# Side-chain choices in a minibinder for a Roadblock/LAMTOR2 domain protein

The starting design is a 64-residue minibinder that sets two helices and nearby loops against its target, a Roadblock/LAMTOR2 domain-containing protein from Myxococcota.

Target sequence: MNLKVVNQLLAEVEDGLMGGLAASDVFSKSSGMSVAGIRSSPKACALFNILCERIMETIKKSGLPVPDYLNETMLRLGDEGVVMIVVVDLTDKYRWGMAVDCSKAQLGILVSVVLPDIKPRLREALR

Starting design: MKETEAQKMIRELVALGKKNKVFRELMIRYLKRVIKDPDEYANPFGLDEEELKELLRRLEKLSQ

This is the structural model for those sequences.
Amino acid sequence: MNLKVVNQLLAEVEDGLMGGLAASDVFSKSSGMSVAGIRSSPKACALFNILCERIMETIKKSGLPVPDYLNETMLRLGDEGVVMIVVVDLTDKYRWGMAVDCSKAQLGILVSVVLPDIKPRLREALR
Amino acid sequence: MKETEAQKMIRELVALGKKNKVFRELMIRYLKRVIKDPDEYANPFGLDEEELKELLRRLEKLSQ
Repeated sequence: MNLKVVNQLLAEVEDGLMGGLAASDVFSKSSGMSVAGIRSSPKACALFNILCERIMETIKKSGLPVPDYLNETMLRLGDEGVVMIVVVDLTDKYRWGMAVDCSKAQLGILVSVVLPDIKPRLREALR
Repeated sequence: MKETEAQKMIRELVALGKKNKVFRELMIRYLKRVIKDPDEYANPFGLDEEELKELLRRLEKLSQ
């Protein structure tokens, strides 16, 4: 694990979203403890772990013929989806969560430009 | 007089890339991916191949 690189990557996300990153944490699936973050929120990390587990429990119990793992979760909150919560399954031990102000950050830039570039680099830094 | 949607989007993205080196580098890497493998990567800007190449050229010029 190279926390210097992890912190540099989170700073790249903040810069790339041009003020639209409200908060972000890289955190443990098992404990909810954040290992790096921008405006870190221990309550948010714990919530995200519970949320992801509940989503997967529901999908697994459904019997639907879909994959049984959660890669990314994206929630659009508020009128016109002004806030977006993103939770990424980074590694077997860590998730990456963020809250995004969509009035400042464009969804297409986040989803198609930033996330695909940063995810593999974060995964490598967390090994 | 009138600017197309694509021309407006290119102008705005170039202006952002001029102000923000990190955004510029992220966009350059993205544009290279989507131009090389257009069926593999999303195109949220709705730009055609020539428009994507023009955006890339303008952003790379800022990096020189």

The binder's Leu16, in helix 1, rests on target Met18. Phe23, Met27 and Tyr30 in helix 2, with Pro44 and Phe45 in a loop, cover a largely nonpolar target patch formed by Met18, Gly108, Ile109, Ser112 and Val113. Acidic residues flank it: binder Asn20 and Val22 meet target Asp15, while binder Leu26, Arg29 and Arg33 meet target Asp117.

Every structure and binding outcome here comes from computation, with nothing measured. Each variant is made from the working design, the best so far, and compared with it.

## p.Val34Phe/p.Tyr41Ile

Problem: What happens when helix 2 gains a ring at position 34 and a loop loses one at 41?

Solution: Computed binding goes down, and the starting design stays. Neither original residue has a steady target contact, and the variant cannot be placed reliably, so contacts do not explain the loss.

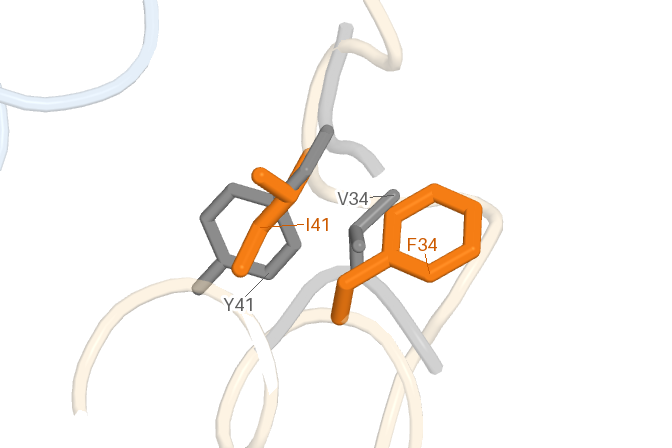
Close-up of p.Val34Phe/p.Tyr41Ile, with old side chains gray and new ones orange; target residues, blue elsewhere, are too distant to be drawn. Throughout, dashed lines are the polar contacts of just the one model drawn; the discussion ignores those that don't recur across predictions.

## p.Val22Thr

Problem: Does it matter if a methyl group at position 22 in helix 2 becomes a hydroxyl?

Solution: Predicted binding is greatly improved, and this becomes the working design. Valine lies against target Glu12 and Asp15; threonine keeps those contacts and adds Gly16. A similarly branched but more polar side chain probably suits these acidic surroundings, although no new hydrogen bond is evident.

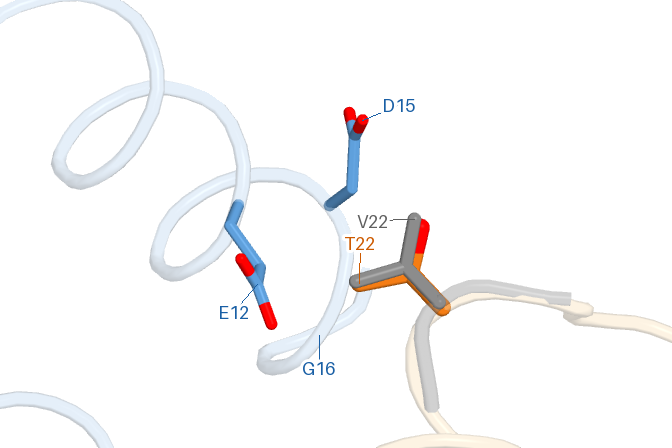
The p.Val22Thr substitution beside target Glu12, Asp15 and Gly16.

## p.Glu12Lys/p.Leu16Met

Problem: How does the binder fare with a charge reversal and a more flexible nonpolar side chain in helix 1?

Solution: It outperforms the working design in silico, and both substitutions are kept. The binder's Glu12 has no steady partner, whereas Lys12 grazes target Gln106. Met16 rests on target Met18 just as leucine does. These small differences do not clearly explain the gain, and neither substitution can be credited alone.

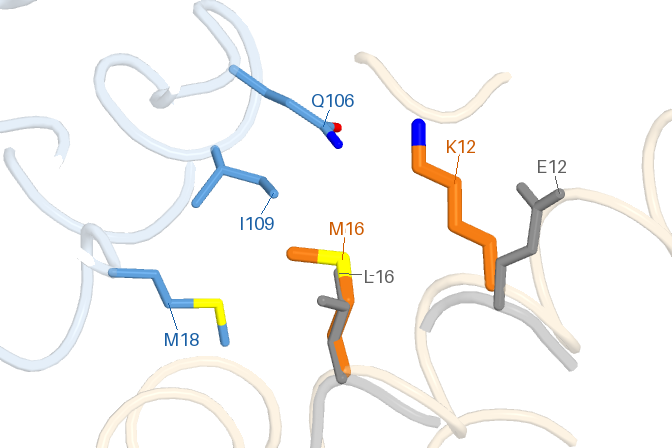
The p.Glu12Lys/p.Leu16Met pair with target Met18, Gln106 and Ile109.

## p.Leu13Phe/p.Leu26Phe

Problem: What follows when a leucine in each of helices 1 and 2 becomes phenylalanine?

Solution: Computed binding goes up, and both rings are carried forward. Phe13 reaches target Ile109, where leucine makes no lasting contact. Leu26 meets only target Asp117, but Phe26 also lies against Glu12, Gly16, Val114 and Ile118. Binder Phe45 gains contact with target Gly108 as well. The larger side chains plausibly fill space left open by leucine, though their separate contributions are unknown.

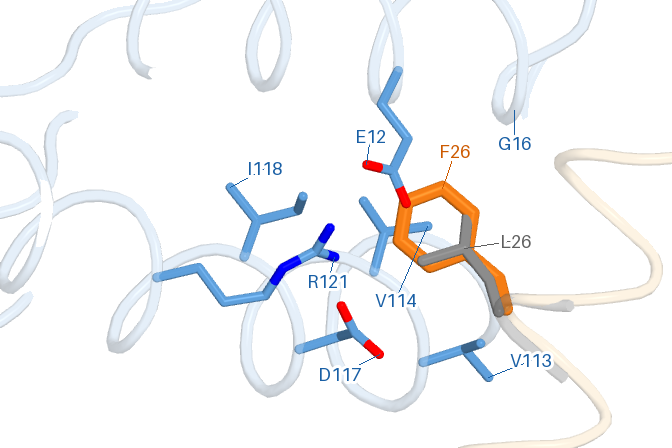
The p.Leu26Phe substitution among target Glu12, Gly16, Val113, Val114, Asp117, Ile118 and Arg121.

## p.Phe23His/p.Phe26Arg

Problem: What do histidine and arginine do in place of the phenylalanines of helix 2?

Solution: They are predicted to destabilize the complex severely and are discarded. Phe23 covers target Met18 and Ile109, and Phe26 reaches target Val114 and Ile118. The variant has no dependable placement, but polar or charged groups are likely costly to bury against these hydrophobic residues, even with acids nearby.

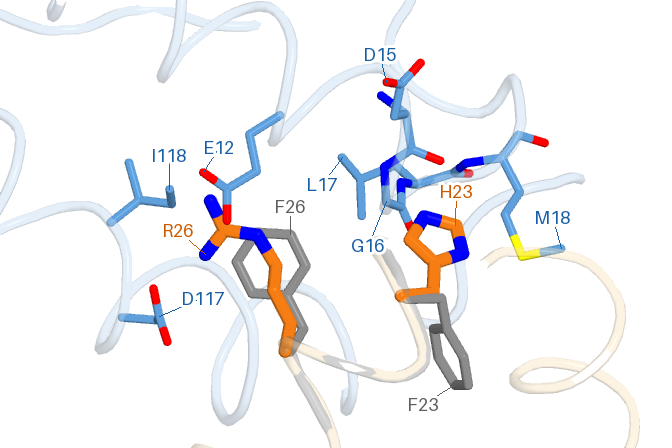
The p.Phe23His/p.Phe26Arg variant laid onto the earlier pose, with target residues including Gly16, Met18, Asp117 and Ile118.

## p.Thr22Asn/p.Arg33Met

Problem: How does helix 2 respond to an amide at position 22 and an uncharged chain at 33?

Solution: Predicted binding is sharply reduced, so the working design stands. Thr22 fits against target Glu12, Asp15 and Gly16, and Arg33 forms a salt bridge with target Asp117. Asparagine lacks threonine's shape and methionine cannot form that bridge. Either could matter, but the new contacts are too uncertain to say.

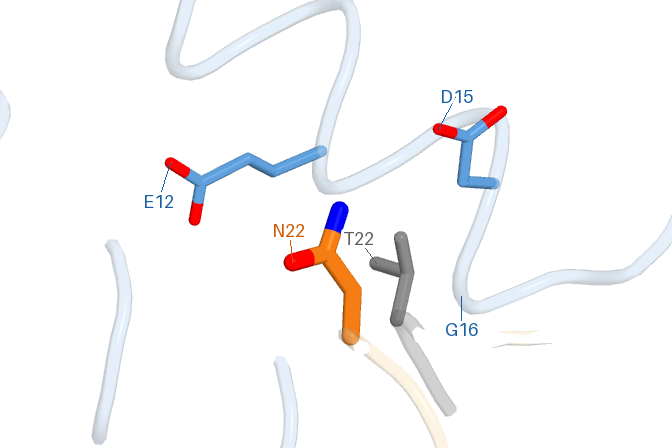
The p.Thr22Asn substitution near target Glu12, Asp15 and Gly16.

## p.Phe13Trp/p.Arg29Lys

Problem: What comes of a larger ring in helix 1 and a different positive group in helix 2?

Solution: The variant underperforms in silico by a wide margin and is dropped. Trp13 meets target Gln106 in place of Ile109. In the working design Arg29 bridges target Glu12 and Asp117; lysine keeps the Asp117 bridge and touches Val113, but loses Glu12. Binder Phe26 also shifts from target Asp117 and Ile118 toward Ile109 and Val113, and binder Met27 moves from Val113 to Ile109. Together, seemingly conservative substitutions can rearrange an interface.

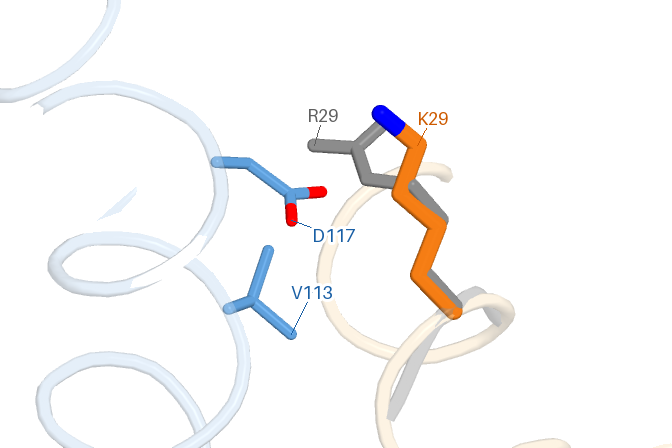
The p.Arg29Lys substitution with target Val113 and Asp117, the old binder laid onto the new pose.

## p.Arg29Tyr

Problem: What is the effect of tyrosine alone at position 29?

Solution: Computed binding goes down steeply, and arginine stays. No trustworthy pose emerges, but a neutral ring cannot reproduce the salt bridges to target Glu12 and Asp117. Those bridges appear to outweigh any repulsion between binder Arg29 and the nearby target Arg121.

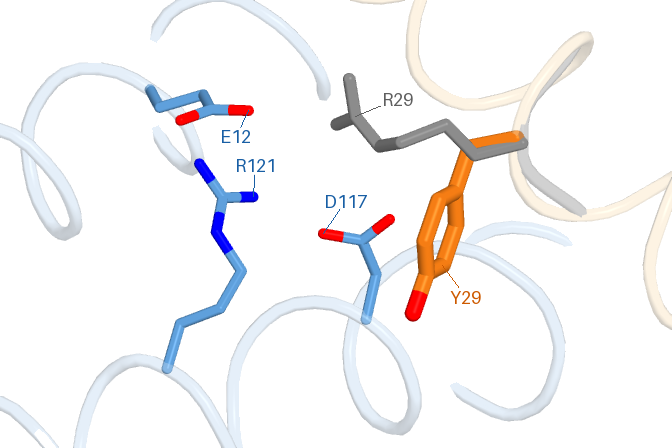
The p.Arg29Tyr variant laid onto the earlier pose, beside target Glu12, Asp117 and Arg121.

## p.Arg29Val/p.Ala42Ser

Problem: How about a short nonpolar residue at 29, with serine at loop position 42?

Solution: Predicted binding is again greatly reduced, and neither is kept. Ala42 only brushes target Ser112, while valine removes the charge and reach that Arg29 offers the target's acids. Lost salt bridges would fit the lysine and tyrosine results too, but the pose is uncertain and serine may contribute.

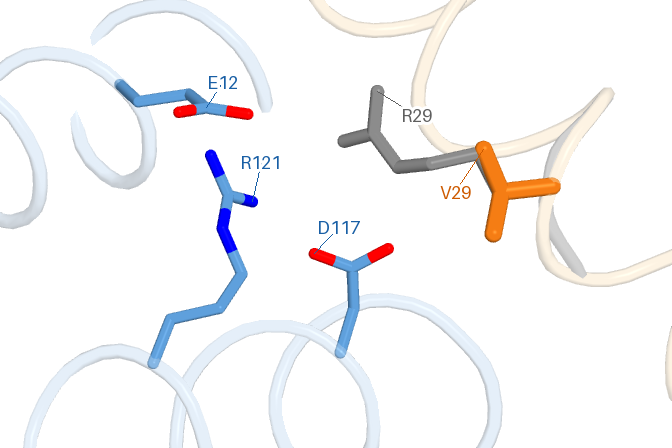
The p.Arg29Val substitution laid onto the earlier pose, with target Glu12, Asp117 and Arg121.

## p.Phe45Tyr

Problem: What does adding a hydroxyl to the ring at loop position 45 do?

Solution: It is predicted to destabilize the complex, so phenylalanine remains. Phe45 lies on target Gly108, Ile109 and Val113. Tyrosine keeps Gly108 and Ile109 and adds hydrogen bonds to target Gln106 and the Ile109 backbone, but loses Val113. Those bonds may not repay the lost packing and the cost of taking a hydroxyl out of water.

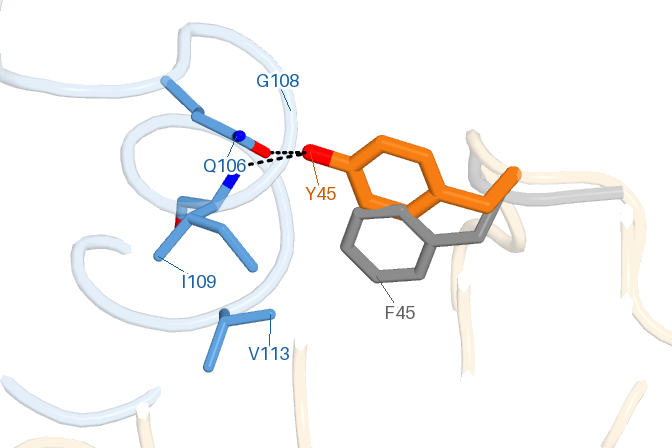
The p.Phe45Tyr substitution with target Gln106, Gly108, Ile109 and Val113.

## p.Met27Trp/p.Phe45Ser

Problem: What if position 27 in helix 2 grows while loop position 45 shrinks?

Solution: Computed binding goes far down, and the pair is set aside. Met27 and Phe45 both touch target Val113, and their replacements cannot be located with confidence. Serine probably leaves the nonpolar patch uncovered and tryptophan may crowd it, but the effects cannot be separated.

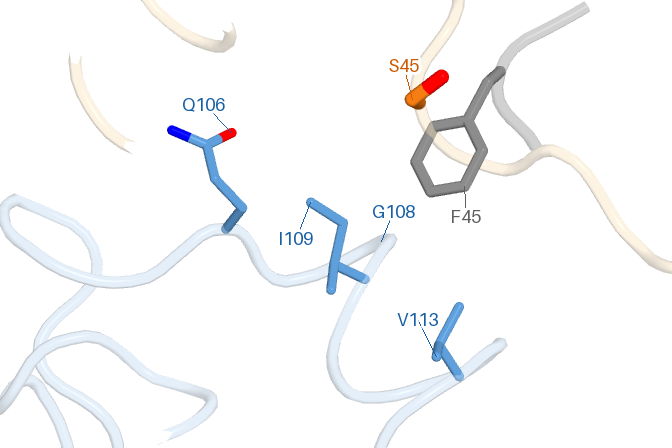
The p.Phe45Ser substitution near target Gln106, Gly108, Ile109 and Val113.

## p.Phe23Ile/p.Tyr30Arg

Problem: How do isoleucine and arginine compare with the rings at positions 23 and 30 of helix 2?

Solution: They underperform heavily in silico and are not adopted. Ile23 keeps target Met18 but trades Ile109 for Gly16. Tyr30 covers target Ser112 and Val113, whereas Arg30 merely skims Pro116. Binder Phe13, Phe26 and Met27 also lose target Ile109, Gly16 and Val113, respectively, suggesting that packing loosens across the site.

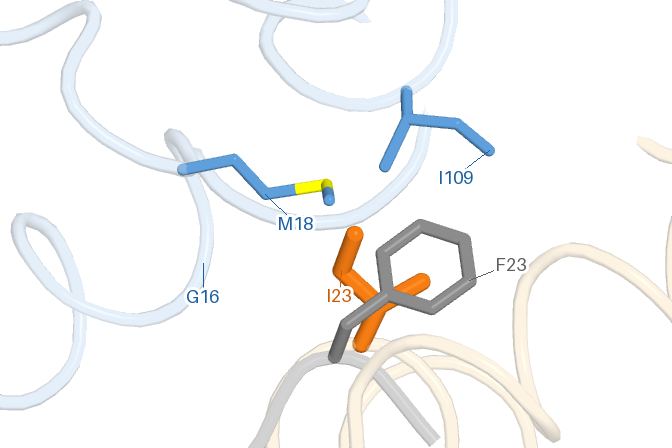
The p.Phe23Ile substitution beside target Gly16, Met18 and Ile109.

## p.Phe45Trp

Problem: What does a larger aromatic group do at loop position 45?

Solution: Predicted binding is strongly reduced, and Phe45 is retained. Tryptophan gives up target Gly108, Ile109 and Val113 for a glancing contact with Gln106, and binder Pro44 loses Gly108. With the tyrosine result, this suggests that the site suits both the size and the nonpolar character of phenylalanine.

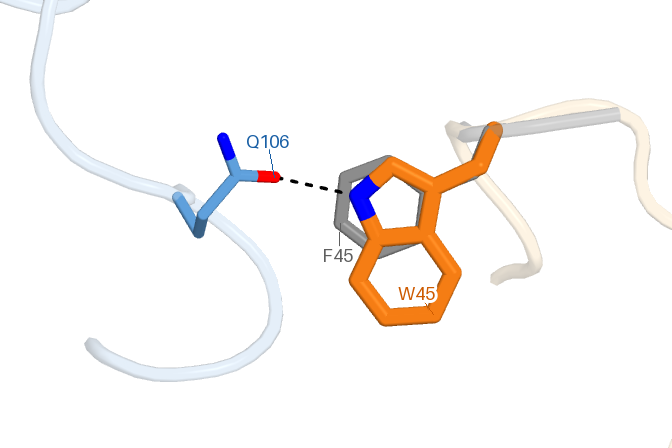
The p.Phe45Trp substitution with target Gln106, the old binder laid onto the new pose.

## p.Phe26Arg/p.Tyr30Leu

Problem: What happens when arginine at 26 is paired with leucine a helical turn away?

Solution: The pair is predicted to destabilize the complex greatly, leaving the working design as it is. It removes the ring that reaches target Val114 and Ile118 and the ring over Ser112 and Val113, and the new contacts are unresolved. Both variants containing Arg26 fare poorly, though neither isolates it.

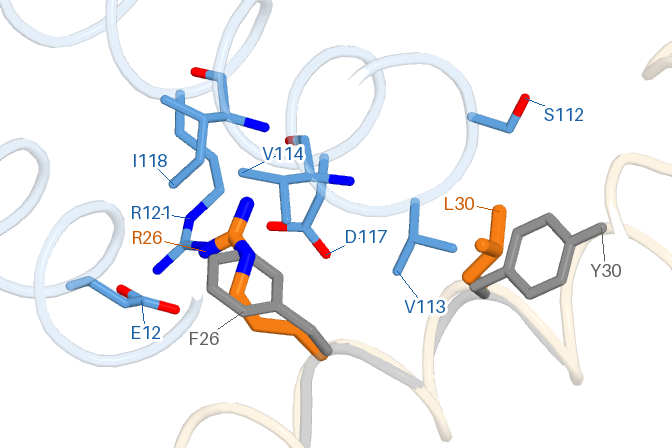
The p.Phe26Arg/p.Tyr30Leu variant laid onto the earlier pose, with target residues including Ser112, Val113, Val114 and Ile118.

## p.Asn20Asp

Problem: What changes when the amide at loop position 20 becomes an acid of similar size?

Solution: Computed binding goes down sharply, so asparagine stays. Asn20 hydrogen-bonds to the backbone of target Asp15 and, in the working design, leans on Met18. Aspartate hardly reaches either, and binder Thr22 loses target Gly16. The likely reason is that a carboxylate cannot donate a hydrogen bond and is repelled by the neighboring acids.

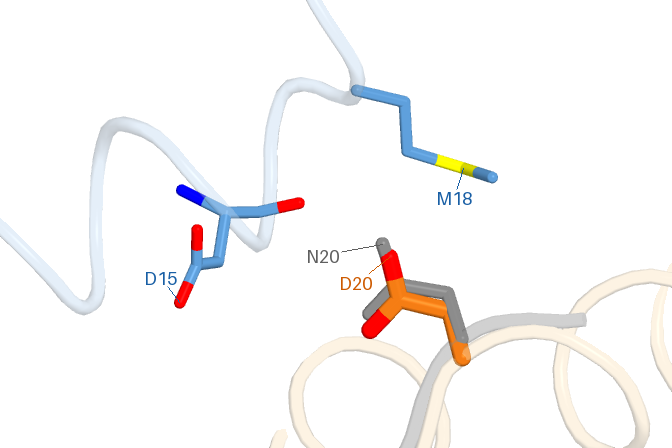
The p.Asn20Asp substitution beside target Asp15 and Met18.

## p.Arg33Gly

Problem: What results from removing the side chain at position 33 in helix 2?

Solution: The variant underperforms in silico and is not kept. Glycine loses the salt bridge to target Asp117 and makes no stable contact of its own, while binder Pro44 slips off target Gly108. The missing charge is a plausible cause, consistent with the earlier methionine variant, and glycine may also weaken the helix.

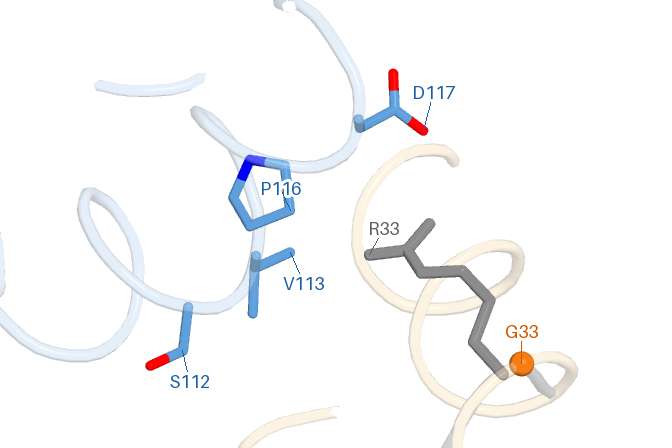
The p.Arg33Gly substitution with target Ser112, Val113, Pro116 and Asp117.

## The resulting design and what the target favors

The best design carries p.Glu12Lys/p.Leu13Phe/p.Leu16Met/p.Val22Thr/p.Leu26Phe. It far outperforms the starting design in silico, and its interface is modelled with confidence.

Final design: MKETEAQKMIRKFVAMGKKNKTFREFMIRYLKRVIKDPDEYANPFGLDEEELKELLRRLEKLSQ

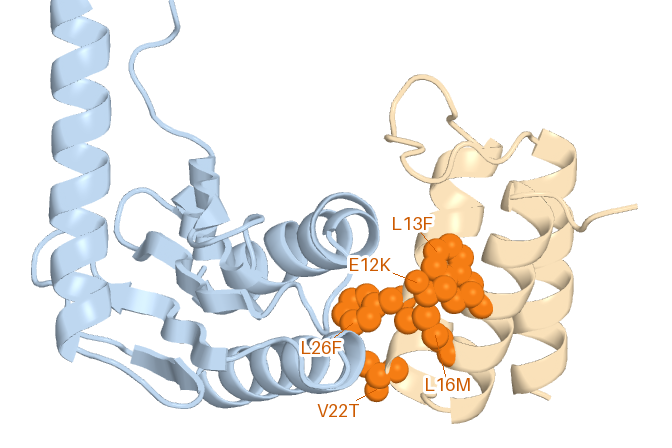
The whole final complex, with the target pale blue, the binder pale orange and side chains that differ from the start as orange spheres.

The predictions favor a binder with an aromatic, largely nonpolar center. Phenylalanines at 13, 23 and 45 gather around target Ile109, Phe26 reaches target Val114 and Ile118, and Met27 and Tyr30 cover target Val113. The evidence is most direct for Phe45, since the others change only in pairs.

Around that center, the predictions favor polar groups matched to the target's acidic flanks: a hydrogen-bond donor at binder position 20, the small polar threonine at 22, and arginines at 29 and 33 to pair with target Asp117, with Arg29 also reaching Glu12. They disfavor an acid at 20, loss of either arginine, charged replacements for the central rings, and a larger or more polar ring at 45.